Redesigning a minibinder for a Micromonospora DUF6287 protein

The target was a DUF6287 domain-containing protein from an unclassified Micromonospora.

Target sequence: MSVRRTWTLLVSLLLVGGCAWGCGPVGPSPHLTQEELAGTWVNDQGATLEVNSDGTFTAAALRACATKDEPLDFEPDSGQGTWELEAPEALSPYQTVNLRFGPPENFAWDDWLADDDEMFFFIGDPDSNERCTFRRK

Starting binder: MAERRFRVNLVIKRDKDGNEIARYYILPFGKRISPELVENAKSVTPIKNIERVYKGYTYDMYRYKVELP

Folding the sequences together gives this model.
Amino acid sequence: MSVRRTWTLLVSLLLVGGCAWGCGPVGPSPHLTQEELAGTWVNDQGATLEVNSDGTFTAAALRACATKDEPLDFEPDSGQGTWELEAPEALSPYQTVNLRFGPPENFAWDDWLADDDEMFFFIGDPDSNERCTFRRK
Amino acid sequence: MAERRFRVNLVIKRDKDGNEIARYYILPFGKRISPELVENAKSVTPIKNIERVYKGYTYDMYRYKVELP
Repeated sequence: MSVRRTWTLLVSLLLVGGCAWGCGPVGPSPHLTQEELAGTWVNDQGATLEVNSDGTFTAAALRACATKDEPLDFEPDSGQGTWELEAPEALSPYQTVNLRFGPPENFAWDDWLADDDEMFFFIGDPDSNERCTFRRK
Repeated sequence: MAERRFRVNLVIKRDKDGNEIARYYILPFGKRISPELVENAKSVTPIKNIERVYKGYTYDMYRYKVELP
């Protein structure tokens, strides 16, 4: 009983069927440039992330993304710093965004993911698929 | 082109008593992968270790950069 073989066949069948209707990205990975990432990103809960083309950012009210199960106690609620966009990766429809808050915090937050439409991080366990999602203003 | 590289987390999930109850490889965007992709890699390079507490569980996450053959 190989779950891996069964999963492989199921993935192949899904790819033949075409995932154009909200199954998540299956096609070529999007590629963003730093210029394309720049802008103001907001979430439905009132958090903002202002990404500047000069490599700086400002964040406000990031704990608006918090839930009762994930209070975001270690992450800064607001602040400013520098950001870096990682190159596209194999197997991923997203690119990683690194945020470094401070000084003086010097807090590195490298769990942000981005594509053309959204920027997000997982709340708690990534396997639970709970996200804090930002969209362009 | 960096399409032959990816980041992966080896996750070790522990209960409140510290007992390991799960172990798996997961891509940062939440897709689990076969250990064989990491075992057959050209190179596997540590990036960082991350600890999270969530809903009473402890997640020790070992992040690697993997280069495909």

Every structure and binding outcome described here was computed, not measured.

For the variant combining p.Ile50Gln and p.Leu68Ala, predicted affinity fell relative to the starting design, which remained the current lead. The binder's Ile50, on strand 3, had only grazed the target's Asp111, and its loop residue Leu68 had only grazed Ala90. The variant could not be placed reliably on the target. Losing hydrophobic bulk may have unsettled the binder, but neither replacement was tested alone.

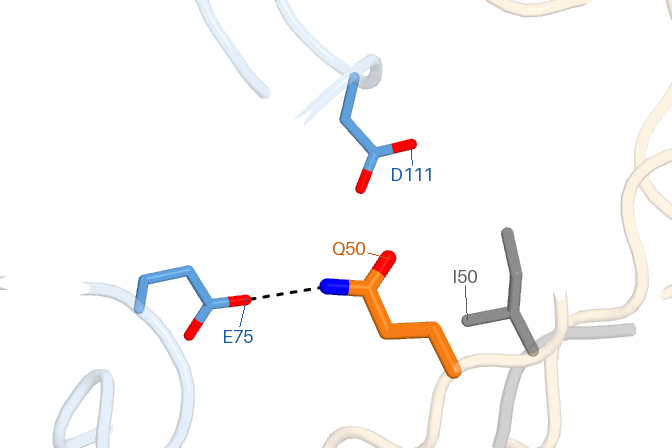
The p.Ile50Gln replacement near Glu75 and Asp111, with the old side chain gray, the new one orange and target residues blue. These views use one predicted model apiece and draw its polar contacts as dashes; some don't hold up in repeat predictions, and the text doesn't count them.

Under p.Lys55Ile, predicted binding was worse. This loop lysine had formed a salt bridge with the target's Glu130, which uncharged isoleucine cannot do. No convincing bound arrangement emerged, suggesting that the charge mattered, and the lysine stayed.

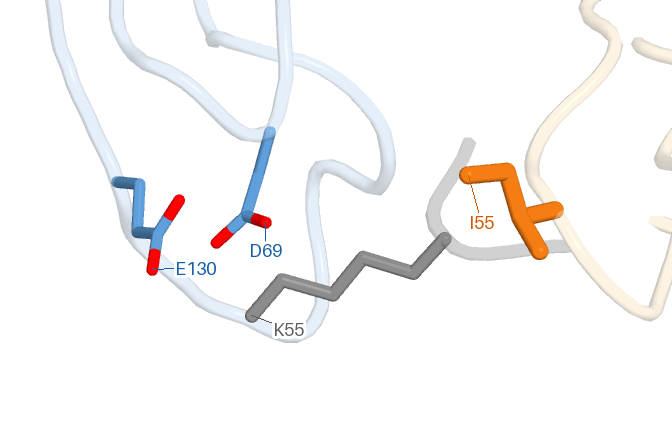
The p.Lys55Ile replacement with target Asp69 and Glu130.

The p.Arg7Ile form was predicted to grip the target about as tightly as the current lead, and was not kept. Position 7, on strand 1, lost its salt bridges to the target's Glu86 and Glu89 but retained its packing and backbone hydrogen bond with Glu89. New contacts elsewhere, including binder Glu3 against target Glu89 and Ala90, may have compensated.

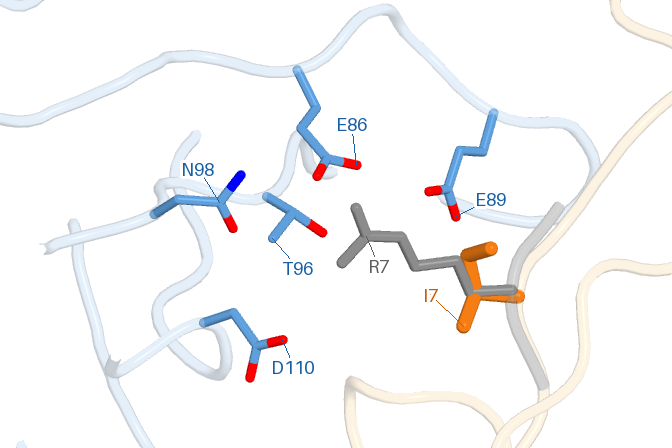
The p.Arg7Ile replacement with target Glu86, Glu89 and Thr96.

Next came p.Leu27Tyr, which neither raised nor lowered predicted affinity appreciably. The larger loop side chain rested against the target's Leu91, which leucine had hardly reached. However, the binder shifted, and its Arg5 and Phe6 lost their hold on target Ala90. Gain and loss apparently cancelled, and Leu27 remained.

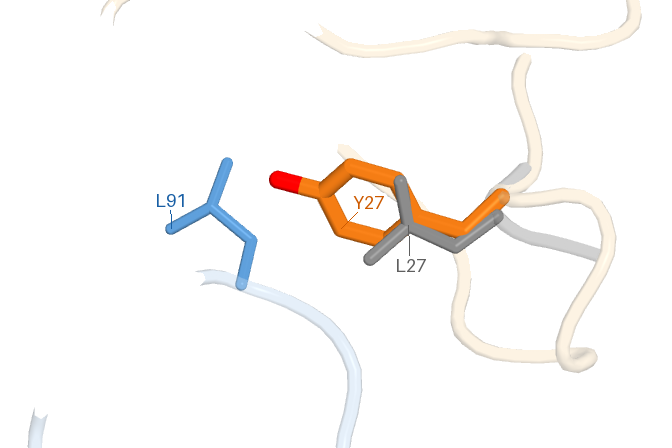
The p.Leu27Tyr replacement with target Leu91.

The p.Arg7Lys variant was predicted to bind better and became the current lead. Lysine preserved arginine's contacts with the target's Glu86 and Glu89 and added a hydrogen bond to Thr96. The binder also moved, gaining contacts with target Glu70, Gly124 and Pro126. The compact amine may have fitted this acidic site more easily than arginine's broad tip.

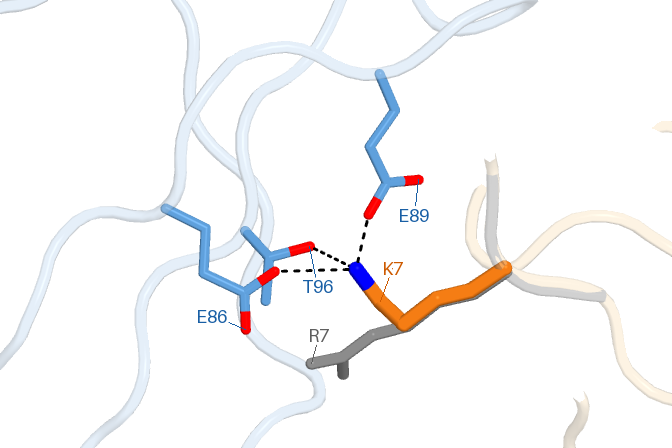
The p.Arg7Lys replacement with target Glu86, Glu89 and Thr96.

For p.Ala2Pro with p.Pro28Leu, computed affinity rose, and both loop replacements were carried forward. Position 2 made no lasting contact before or after. Leu28 brushed the target's Leu113 and Phe122, as proline had, and also Thr96. The binder shifted again, giving up its recent contacts with Glu70 and Gly124, so the contacts did not explain the gain.

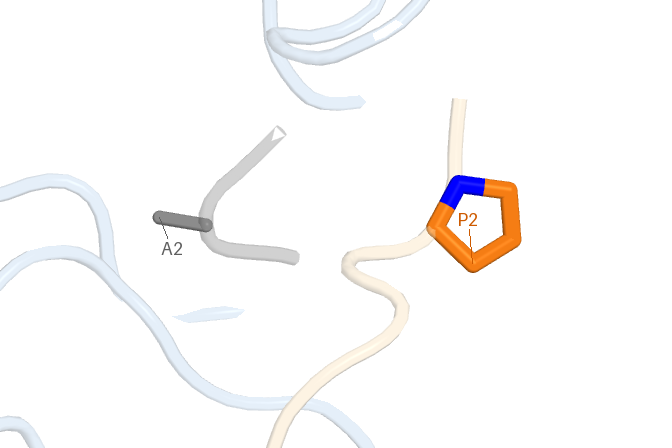
The p.Ala2Pro replacement, with no target residue near enough to draw.

Under p.Lys7Asn, modelled binding was worse than for the current lead. Asparagine made hydrogen bonds to the target's Glu86 and Glu89 in place of salt bridges, and no longer reached Thr96. A short, neutral amide was probably a poor substitute for lysine, which stayed.

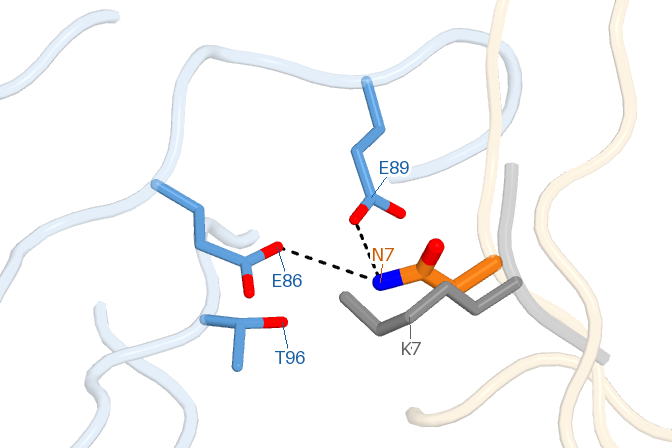
The p.Lys7Asn replacement with target Glu86, Glu89 and Thr96.

The form carrying p.Leu28Tyr and p.Arg32Asn was predicted to grip far less tightly and was discarded. Leu28 had lain lightly against the target's Leu113 and Phe122, while Arg32, also in a loop, had made a salt bridge with Asp127. The variant had no dependable placement. Crowding by tyrosine, loss of the charge, or both could have been responsible.

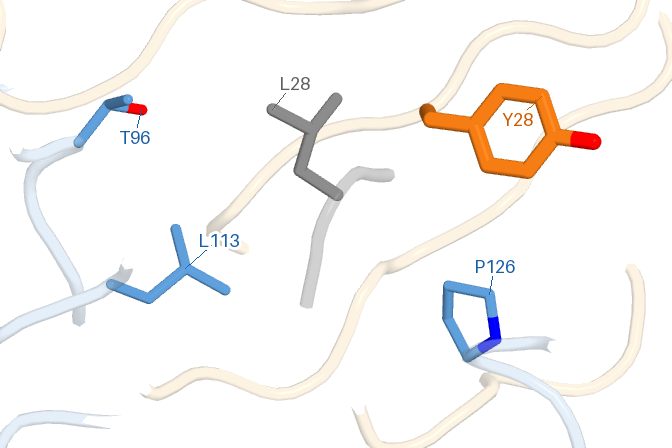
The p.Leu28Tyr replacement with target Thr96, Leu113 and Pro126.

With p.Glu3Lys, predicted affinity was lowered, and the current lead stood. The loop glutamate had skimmed the target's Pro88, Glu89 and Ala90, whereas lysine skimmed only Ala90. A positive charge might seem attractive near Glu89, but no salt bridge formed.

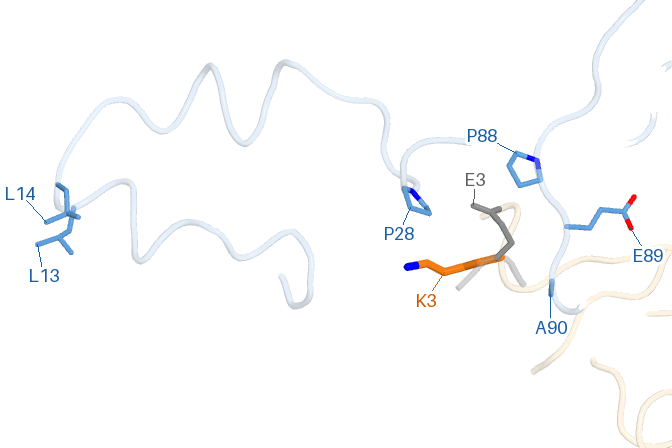
The p.Glu3Lys replacement with target Pro88, Glu89 and Ala90.

The variant with p.Glu3Pro and p.Phe6Tyr was predicted to bind better and took over as the current lead. Pro3 packed against the target's Pro88, Glu89 and Ala90, turning glancing contacts into close ones. On strand 1, Tyr6 covered Ala90 and Leu91 as phenylalanine had. Proline's rigid ring plausibly suited this target loop, although the credit could not be divided between the replacements.

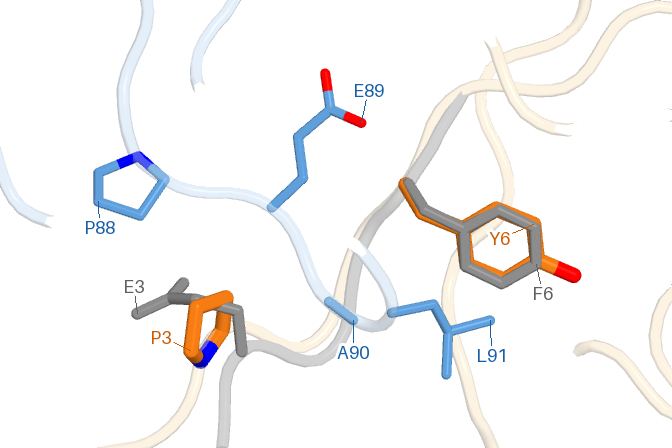
The p.Glu3Pro and p.Phe6Tyr replacements with target Pro88, Glu89, Ala90 and Leu91.

For the p.Lys31Glu variant, predicted affinity stayed level, so Lys31 was retained. Neither side chain at this loop position engaged the target consistently, which probably explained why reversing the charge was tolerated. New packing of binder Val11 and Met61 against target Pro126 brought no evident benefit.

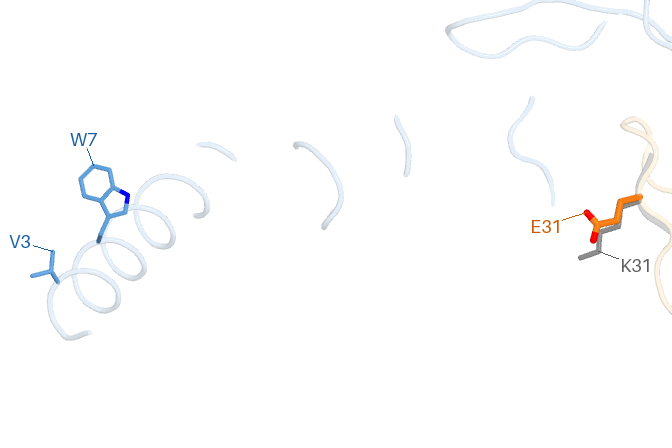
The p.Lys31Glu replacement with target Val3 and Trp7.

Under p.Phe29Gly with p.Tyr59Glu, computed binding was essentially unaffected, and neither was adopted. Glycine gave up the binder loop's packing on the target's Ser92, Pro93 and Tyr94. On strand 4, Glu59 put a negative charge beside target Asp125, where tyrosine had packed. Both changes looked costly, but the binder repositioned, and its Lys13 formed a salt bridge with Asp125 while Leu27 settled against target Leu91, perhaps offsetting the losses.

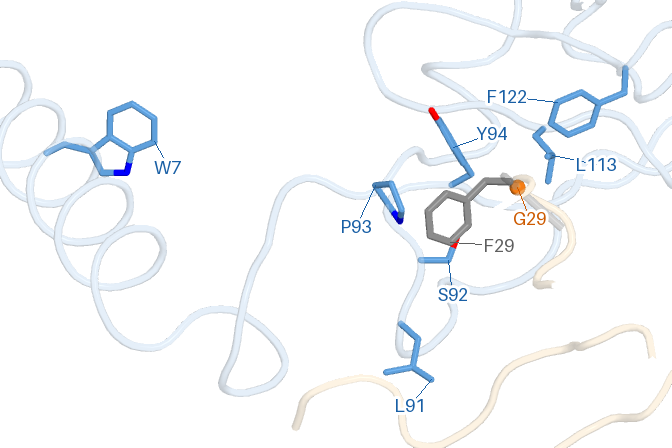
The p.Phe29Gly replacement with target Ser92, Pro93 and Tyr94.

The p.Lys7Phe form was predicted to grip less tightly than the current lead and was set aside. The ring lay against the target's Glu86 and Glu89, and the backbone hydrogen bond survived, but the salt bridges and the bond to Thr96 disappeared. Packing apparently could not replace lysine's polar contacts.

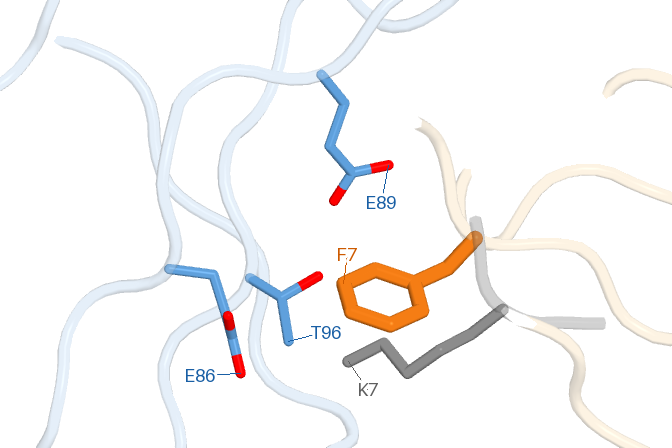
The p.Lys7Phe replacement with target Glu86, Glu89 and Thr96.

Then came p.Tyr6Trp with p.Lys7Met, which sharply lowered predicted affinity. No credible complex was obtained, and neither replacement was kept. Methionine has roughly lysine's length but lacks its amine for the target's Glu86, Glu89 and Thr96, while tryptophan may have been too bulky against Ala90 and Leu91. Their separate effects remained unknown.

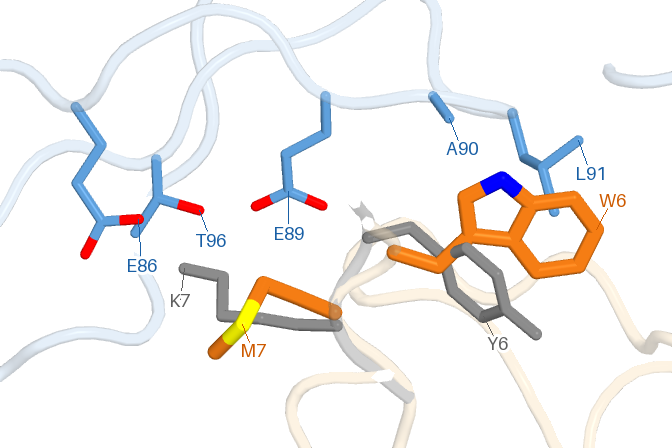
The p.Tyr6Trp and p.Lys7Met replacements with target Glu86, Glu89, Ala90, Leu91 and Thr96.

The p.Tyr59Asn variant was predicted to bind better and became the current lead. Asparagine hydrogen-bonded to the target's Asp125, where tyrosine had been packing. The binder shifted so that its Lys13 and Tyr57 also engaged Asp125, though its Tyr54 lost a hydrogen bond to target Glu130. Lys13 had made the same salt bridge in the Glu59 variant, suggesting that a smaller residue let it approach, and asparagine allowed this without adding repulsion.

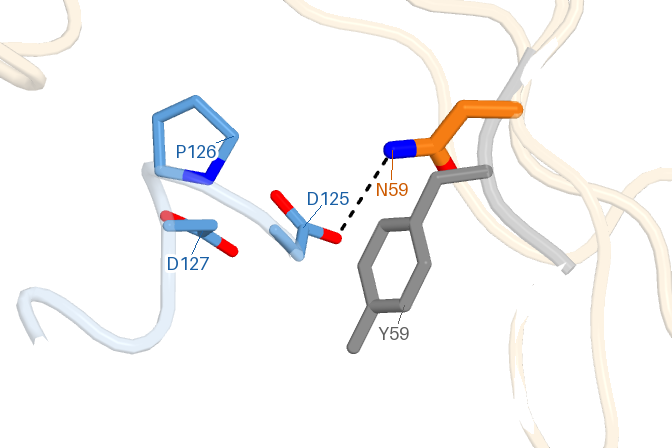
The p.Tyr59Asn replacement with target Asp125, Pro126 and Asp127.

For p.Tyr57Ile, modelled affinity fell, and the tyrosine stayed. Isoleucine at this strand 4 position lost the hydrogen bond to the target's Asp125, and the bond from binder Asn59 vanished too. The hydroxyl seemed to support a network around Asp125 that new contacts with target Glu75 and Asp127 could not replace.

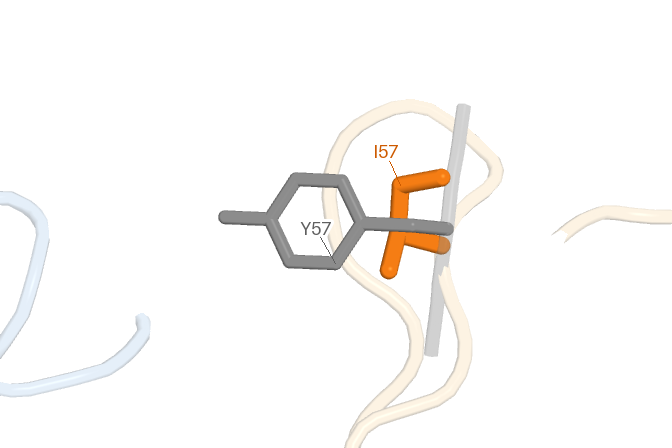
The p.Tyr57Ile replacement, with no target residue near enough to draw.

Under p.Arg5Asn with p.Lys7Arg, predicted binding was about the same, and the current lead was retained. Position 5, on strand 1, kept its backbone hydrogen bond to the target's Ala90, which needs no particular side chain. Arg7 now reproduced lysine's contacts, including Thr96, so reaching that residue may have mattered more than which basic side chain did it. Elsewhere, the binder gained packing on target Ala90 and Leu91, but its Arg63 lost salt bridges to Asp110 and Asp111.

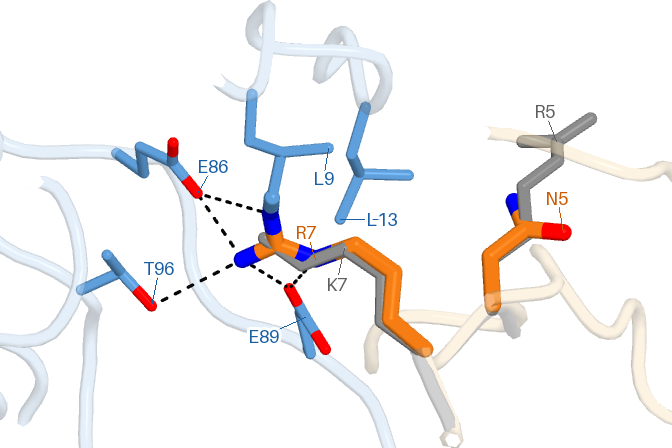
The p.Arg5Asn and p.Lys7Arg replacements with target Glu86, Glu89 and Thr96.

The best design overall carried p.Ala2Pro, p.Glu3Pro, p.Phe6Tyr, p.Lys7Arg's reverse (p.Arg7Lys), p.Pro28Leu and p.Tyr59Asn. It was predicted to bind far better than the starting design, with a confidently modelled interface.

Best binder: MPPRRYKVNLVIKRDKDGNEIARYYILLFGKRISPELVENAKSVTPIKNIERVYKGYTNDMYRYKVELP

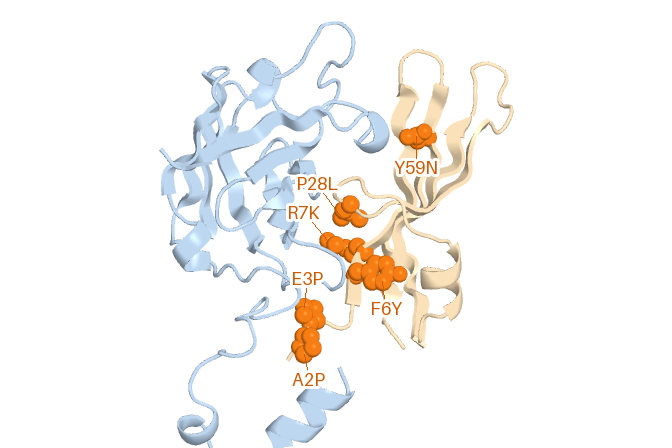
The final complex, with the target pale blue, the binder pale orange and side chains that differ from the start as orange spheres.

The predictions favored a binder that matched this target's acidic patches with positive charges and hydrogen-bond donors. Binder position 7 did best with a long, basic side chain reaching the target's Glu86, Glu89 and Thr96. Target Asp125 was best met by Lys13, Tyr57 and a small, neutral Asn59. The binder's Arg32 paired with target Asp127, its Lys55 with Asp69, and its Lys48, Arg52 and Arg63 with Asp110 and Asp111.

Along the target loop from Pro88 to Tyr94, the predictions favored close packing by binder Pro3 and Tyr6, plus a backbone hydrogen bond from position 5. Phe29 also packed there, though its loss was tolerated in one paired variant. The single replacements to avoid were asparagine or phenylalanine for Lys7, lysine at position 3, and isoleucine at 55 or 57. The steepest predicted losses came from pairs that combined a bulkier aromatic, at position 6 or 28, with removal of a salt-bridging charge.